# Fitting an antibody to a bacterial MmcQ/YjbR protein

How does an antibody grip a surface made mostly of small side chains and backbone? This site on a bacterial MmcQ/YjbR family DNA-binding protein offers an alanine-rich helix, a neighbouring strand and connecting loops. A binder has to cover nonpolar patches while finding partners for the polar groups it takes away from water.

The target sequence: MDRITVNPLTFADVCALAATLPSVEVGTSYGTPALKVRDKAFARLWEDGTTLVLKVPFAVRDHLLASAPATYFVTDHYLGYPAVLVRLGAANTEELTPLLEEAWRQVAPKRLLQEHERLHGDSKSQPG

The starting antibody Fv: VH: EVQLVESGGGLVQPGGSLRLSCAASEFISIKDIMSWVRQAPGKGLEWVSVIYGRRLTVYADSVKGRFTISRDSSKNTLYLQMNSLRAEDTAVYYCARGEMYNYFDYWGQGTLVTVSS VL: DIQMTQPPSPLFASVGDRVTITCRASQSINNRVAWYQQKPGKAPKLLIYKASNLQSGVPSRFSGSGSETEFTLTISSLQPDDFATYYCQQDYSIYVTFGQGTKVEIK

Co-folded model of the target and the binder:
Amino acid sequence: MDRITVNPLTFADVCALAATLPSVEVGTSYGTPALKVRDKAFARLWEDGTTLVLKVPFAVRDHLLASAPATYFVTDHYLGYPAVLVRLGAANTEELTPLLEEAWRQVAPKRLLQEHERLHGDSKSQPG
Amino acid sequence: EVQLVESGGGLVQPGGSLRLSCAASEFISIKDIMSWVRQAPGKGLEWVSVIYGRRLTVYADSVKGRFTISRDSSKNTLYLQMNSLRAEDTAVYYCARGEMYNYFDYWGQGTLVTVSS
Amino acid sequence: DIQMTQPPSPLFASVGDRVTITCRASQSINNRVAWYQQKPGKAPKLLIYKASNLQSGVPSRFSGSGSETEFTLTISSLQPDDFATYYCQQDYSIYVTFGQGTKVEIK
Repeated sequence: MDRITVNPLTFADVCALAATLPSVEVGTSYGTPALKVRDKAFARLWEDGTTLVLKVPFAVRDHLLASAPATYFVTDHYLGYPAVLVRLGAANTEELTPLLEEAWRQVAPKRLLQEHERLHGDSKSQPG
Repeated sequence: EVQLVESGGGLVQPGGSLRLSCAASEFISIKDIMSWVRQAPGKGLEWVSVIYGRRLTVYADSVKGRFTISRDSSKNTLYLQMNSLRAEDTAVYYCARGEMYNYFDYWGQGTLVTVSS
Repeated sequence: DIQMTQPPSPLFASVGDRVTITCRASQSINNRVAWYQQKPGKAPKLLIYKASNLQSGVPSRFSGSGSETEFTLTISSLQPDDFATYYCQQDYSIYVTFGQGTKVEIK
């Protein structure tokens, strides 16, 4: 009996989680759905229909692989690429939400990053 | 309780355009998933498009590139811009709301679009 | 696209009957199925979500079951108000699809 599998996430759920991020669009990458900003993908559904390929810095990937190997993995193809594979059936919204935002930050134009920080950051951080 | 009211339907020639509106009686949260679903006369339900949040949109293949879904939070309104209309687009168009999921707990009454020469 | 297949329509039944409507998905979709009721000239009404959860305000004679590829809507004792068309719908994919509908008609 596995408590994590009671409500497995889908790519549709990933879209709902990413919907608050600026300028995110659904497109395709290698024939599967992908989340993009200005045509740059930061997440895509793997060909198996249940795994998310998610852009992450290598240090973040190393942490995820060590701390939650039931959820996060990597294949040889992705070893040299800053991405992690996420088993959506084992993932939860609380962990995935900040990872989606971080992935978005890696591809978002500077203008969108500044706008996003203004809406969610401290007001005193603004230059005069 | 949310009431949804569609408008903008009518008769249009093939190749023409229409813009449908869906006004909500109460505030629609950014978390609410808004969709258009159509039903050709005597036929079943066909999903057309969904918008997550402000701008994250998905389209059925039959309408991709011709239809554009959008929303205006200040007016509490969902839109469907329909271009390059075809006879097979003839249908009653419903707007629908899903709270956090794509299952629709509120529907409008529908607005009829007829594409005919 | 994920195809949702409902058996041939119509389904003939009498008031008081136990009515079972099935829906088959072309692939595993976990429990991501909703059921709708539609009467002529009216918008659909949500009955069941996530395969088995009864929507608020829907009579308890309606129930849903199933997972993966096989799903069932059950009306335990058909009432006159229940003669309608019933659609299943998946939201597992970002490309939502409906079954073709099953019309429940008076025998």

Every structure and outcome here is a computed prediction, with no laboratory measurement behind it. HC and LC mark the antibody's heavy and light chains, and residues without a chain label belong to the target. Numbering runs sequentially along each chain instead of following an antibody scheme. Each round is compared with the baseline, the best design up to that point.

1. What does LC N30→Q do in CDR-L1? The prediction is essentially unchanged. Glutamine carries the same amide as asparagine on a longer arm, and both rest against P8 in a target loop. The extra reach finds no new partner, and the starting design remains the baseline.

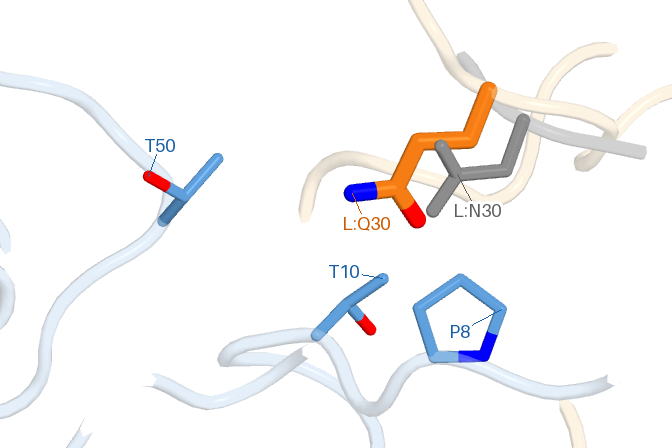
LC N30→Q with target P8, T10 and T50, showing the old side chain in gray, the new one in orange and the target's residues in blue. Only one of the repeated predictions is pictured each time, with dashes for its possible hydrogen bonds; the discussion ignores those that don't recur across predictions.

2. How does HC N102→Q fare in CDR-H3? It outperforms the baseline in silico and is carried forward. The asparagine only grazes A12, and the glutamine makes no lasting contact. Elsewhere, LC Y92 gains a backbone hydrogen bond to T10, while LC I94 loses touch with P33. The benefit may be indirect, since the new side chain's own contacts do not explain it.

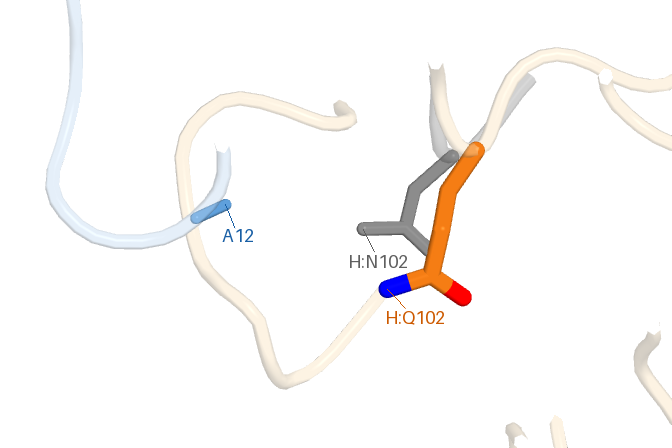
HC N102→Q with target A12.

3. What comes of HC R55→N + LC N30→Q + LC I94→P? The modelled interface improves greatly, and all three mutations enter the baseline. In CDR-L3, LC P94 keeps the isoleucine's contacts with F11 and A12 and adds C15, suggesting that its compact ring suits the helix. In CDR-H2, HC R55 only brushes V24, whereas the asparagine lies lightly along L21 to V24. LC Q30 still rests on P8. Nearby, HC L56 trades V26 for A18, and LC Y95 picks up V26. This round alone cannot divide the credit.

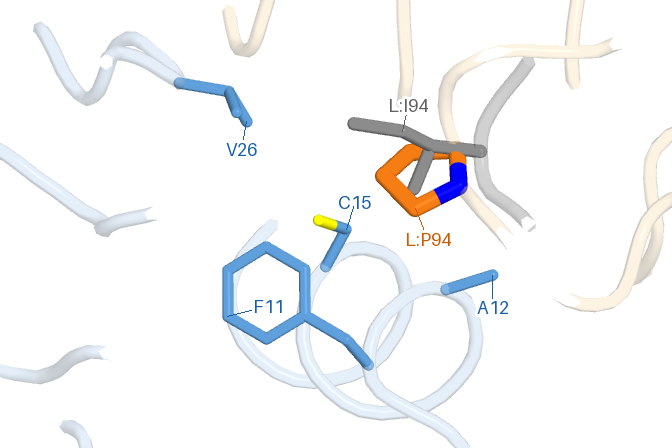
LC I94→P with target F11, A12, C15 and V26.

4. What happens with HC L56→V? The result is a better predicted binder and the new baseline. Valine keeps the leucine's packing on A18, A19 and V24 but gives up C15. Next door, HC N55 now packs on L21 and forms a backbone-to-backbone hydrogen bond with V24, and HC Y59 meets E25. LC R32 loses a hydrogen bond to the P8 backbone. A shorter side chain plausibly lets CDR-H2 settle closer to the target strand.

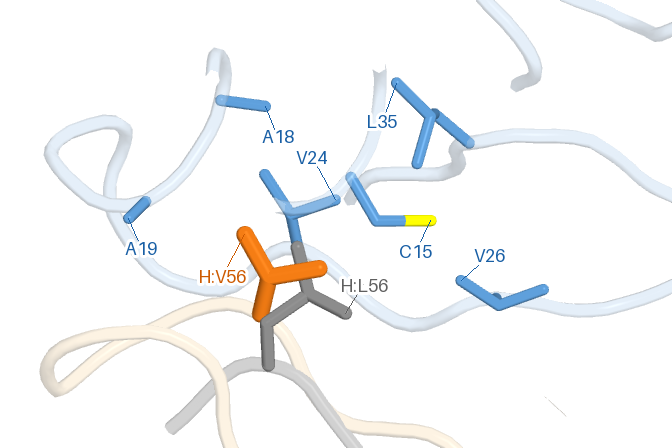
HC L56→V with target C15, A18, A19, V24, V26 and L35.

5. Does HC N55→S change the picture? It comes out ahead in the prediction and is kept. The asparagine hydrogen-bonds to the A19 backbone and packs on L21 and P22. Serine bonds to the backbone of L21 and S23 instead, retaining the P22 contact and the main-chain link to V24. HC R54 gains a backbone-to-backbone bond with A19, while HC V56 loses its packing there. A small hydroxyl seems well suited to this loop's exposed peptide groups.

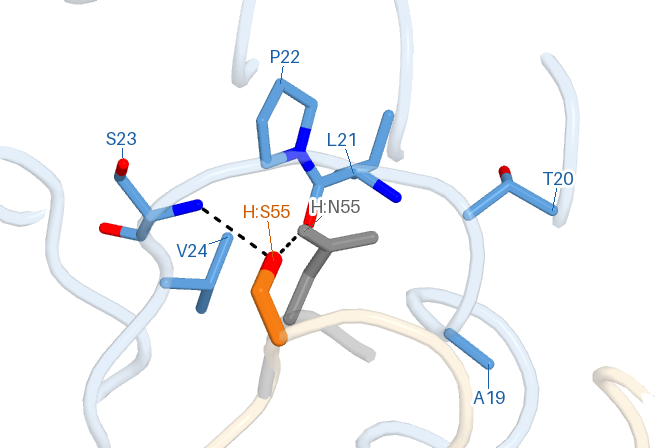
HC N55→S with target A19, T20, L21, P22, S23 and V24.

6. What is the effect of HC Y52→L in CDR-H2? The modelled interface deteriorates sharply, so the tyrosine stays. Its ring covers C15 and A16, while leucine reaches only C15. The antibody also shifts on the target, losing the packing of HC V56 on C15 and the backbone hydrogen bond from LC Y92 to T10. A branched aliphatic group appears to be a poor substitute for a broad ring on this helix.

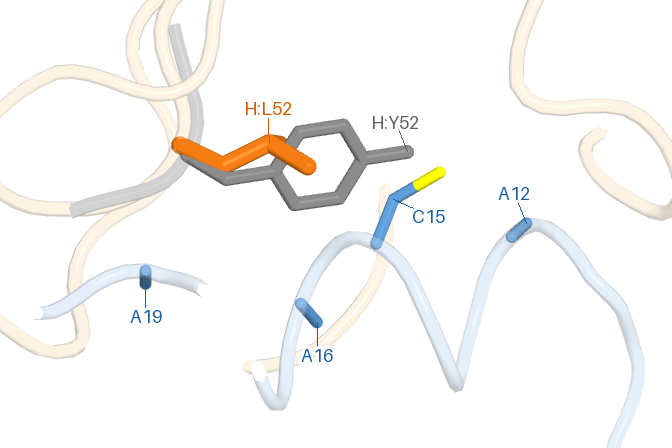
HC Y52→L with target A12, C15, A16 and A19.

7. Where does LC R32→T leave the design? It underperforms in silico and is dropped. This CDR-L1 arginine forms a salt bridge with D13 on the helix. Threonine, short and uncharged, makes no persistent contact with the target, so the missing charge pair is the likely cause.

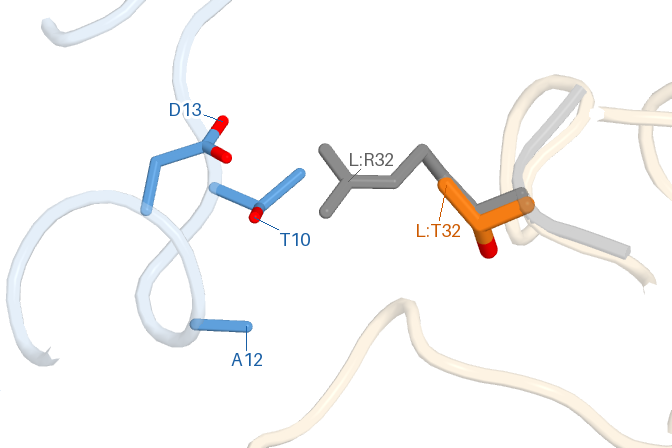
LC R32→T with target T10, A12 and D13.

8. How about HC Y52→F + HC S55→R + LC Y92→F? The combination is predicted to be very harmful, and none of it is retained. HC F52 still covers C15 and A16. LC F92, in CDR-L3, still packs on T10 but lacks the backbone hydrogen bond to it. HC R55 touches P22 while losing the serine's bonds to L21, S23 and V24. The backbone bonds of HC R54 to A19 and LC Q30 to P8 also go, and HC V56 swaps C15 for A19. Crowding by the arginine is a reasonable suspect, but no mutation is isolated here.

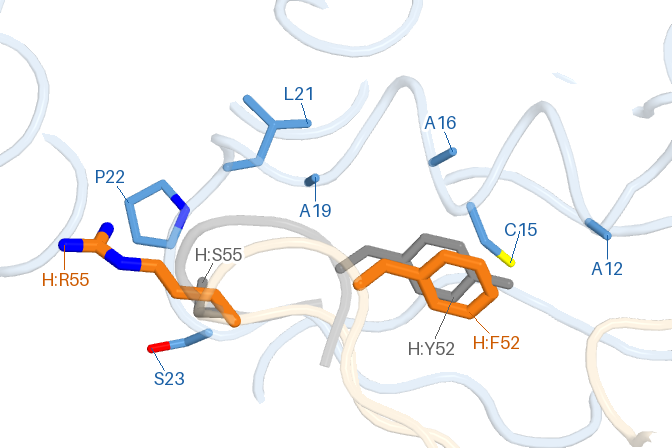
HC S55→R + HC Y52→F with target A12, C15, A16, A19, L21, P22 and S23.

9. What does LC Y95→W bring to CDR-L3? It finishes about level in the prediction, and the baseline stands. Tryptophan keeps the tyrosine's packing on V26 and P33 and extends to G27, while LC R32 gains a hydrogen bond to T10. There is evidently room for a larger ring, though the added contacts bring no clear predicted gain.

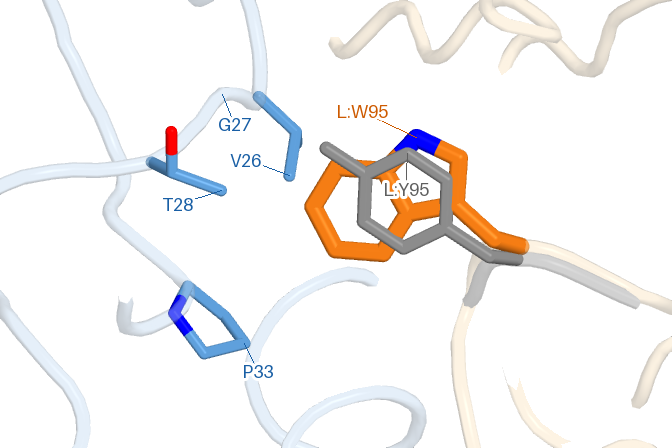
LC Y95→W with target V26, G27, T28 and P33.

10. And LC P94→I, which restores the starting residue? This is a much poorer predicted binder, so proline remains. Isoleucine holds F11 and A12 but misses C15. The effects reach the other chain: HC S55 and HC T57 lose their main-chain pairing with V24, and HC S55 leaves P22. A different bond from HC S55 to the V24 backbone and one from LC R32 to the P8 backbone do not compensate. This single reversal supports a role for proline in round 3, perhaps because its compact, rigid ring lets both chains seat together.

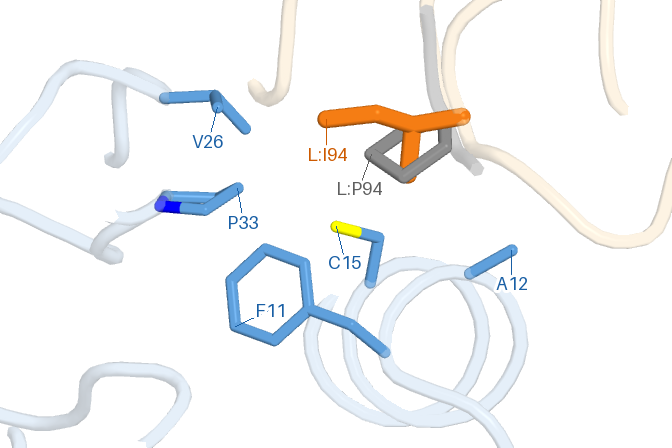
LC P94→I with target F11, A12, C15, V26 and P33.

11. Does HC Y59→F make a difference? It is predicted to be harmless, with no real gain, and is not adopted. Both rings pack against E25 on the target strand, which suggests that the tyrosine's hydroxyl contributes little at this end of CDR-H2.

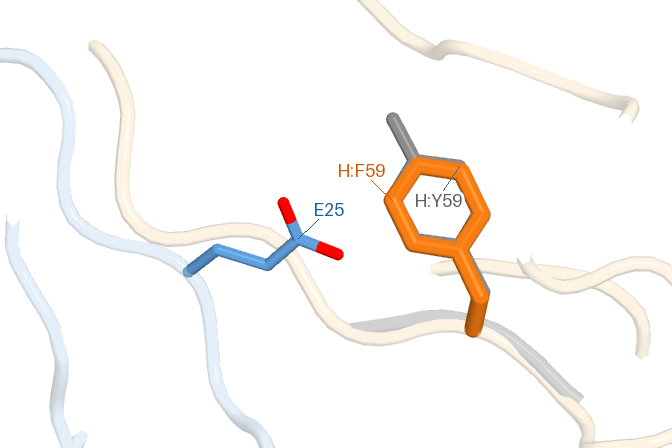
HC Y59→F with target E25.

12. What follows from HC S55→D? The design performs about the same in silico, and serine is kept. Aspartate loses the hydrogen bond to L21 but preserves the P22 packing and the bonds to the S23 and V24 backbone. The loop seems to accept a short polar side chain even when it carries a negative charge.

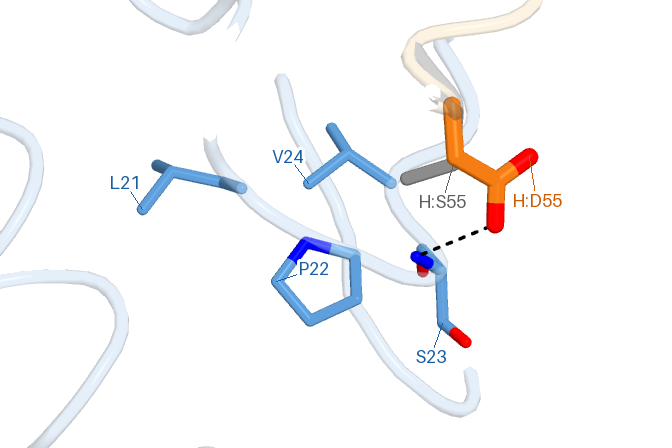
HC S55→D with target L21, P22, S23 and V24.

13. How does HC Y52→F + HC T57→N + LC P94→L turn out? It falls far behind in the prediction and is discarded. In the baseline, HC Y52 covers C15 and A16, HC T57 pairs its backbone with V24 and V26, and LC P94 sits on F11, A12 and C15. The variant has no reliably predicted placement, so its contacts cannot be read. Losing proline fits round 10, but any of the mutations could contribute.

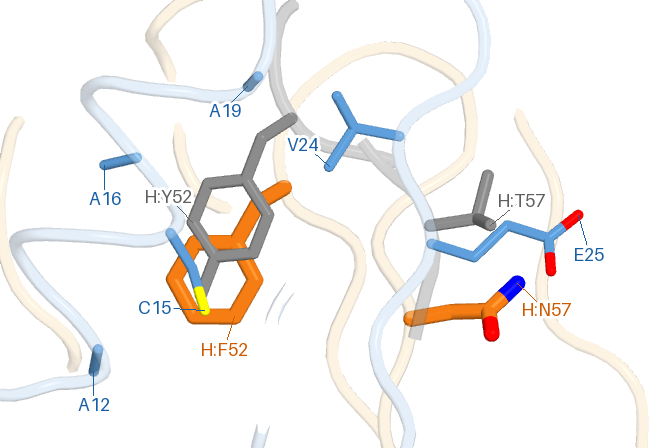
HC Y52→F + HC T57→N with target A12, C15, A16, A19, V24 and E25.

14. What about HC I28→L in CDR-H1? The modelled interface neither improves nor deteriorates appreciably, and the baseline is unchanged. Neither side chain holds a contact with the target. HC R54 picks up some packing on P22, to no evident benefit.

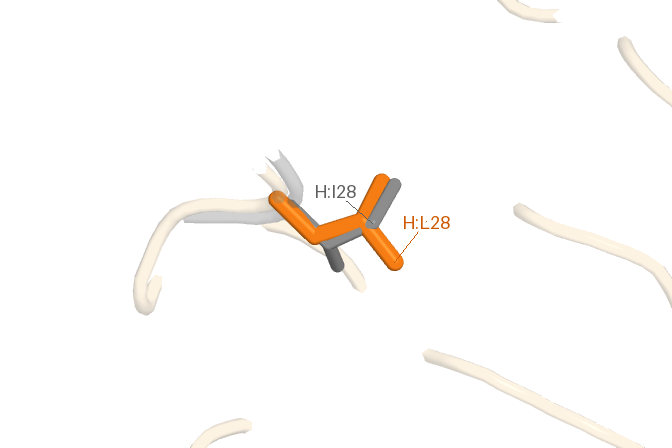
Close-up of HC I28→L, with no target residue near enough to be drawn.

The best design overall is the one from round 5, carrying HC R55→S + HC L56→V + HC N102→Q + LC N30→Q + LC I94→P. It is a far better predicted binder than the start, and its interface is modelled with confidence.

Its sequence: VH: EVQLVESGGGLVQPGGSLRLSCAASEFISIKDIMSWVRQAPGKGLEWVSVIYGRSVTVYADSVKGRFTISRDSSKNTLYLQMNSLRAEDTAVYYCARGEMYQYFDYWGQGTLVTVSS VL: DIQMTQPPSPLFASVGDRVTITCRASQSIQNRVAWYQQKPGKAPKLLIYKASNLQSGVPSRFSGSGSETEFTLTISSLQPDDFATYYCQQDYSPYVTFGQGTKVEIK

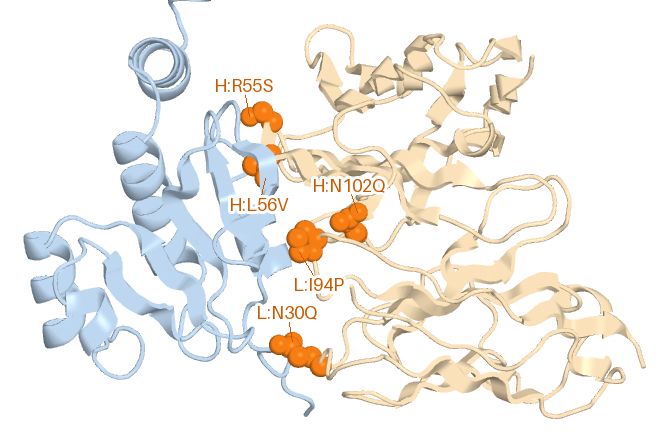
The whole final complex, with the target in pale blue, the antibody in pale orange and the side chains that differ from the start as orange spheres.

So what does this target want? On the helix, the predictions favor proline at LC 94 against F11, A12 and C15, tyrosine at HC 52 over C15 and A16, and arginine at LC 32 to pair with D13. LC Q30, LC N31 and LC Y92 add hydrogen bonds to P8, N7 and T10, respectively.

Along the loop and strand, they favor a close-fitting CDR-H2, whose backbone pairs with A19, V24 and V26 through HC 54, 55 and 57. That fit goes with a short polar residue at HC 55, serine or aspartate, and a compact valine at HC 56. Either aromatic tried serves at HC 59 and at LC 95, and glutamine is preferred at HC 102 for reasons that remain unclear.

The predictions argue against leucine at HC 52, threonine at LC 32 and isoleucine at LC 94. Arginine at HC 55 and phenylalanine at HC 52 also deserve caution, though neither is tested as a lone mutation.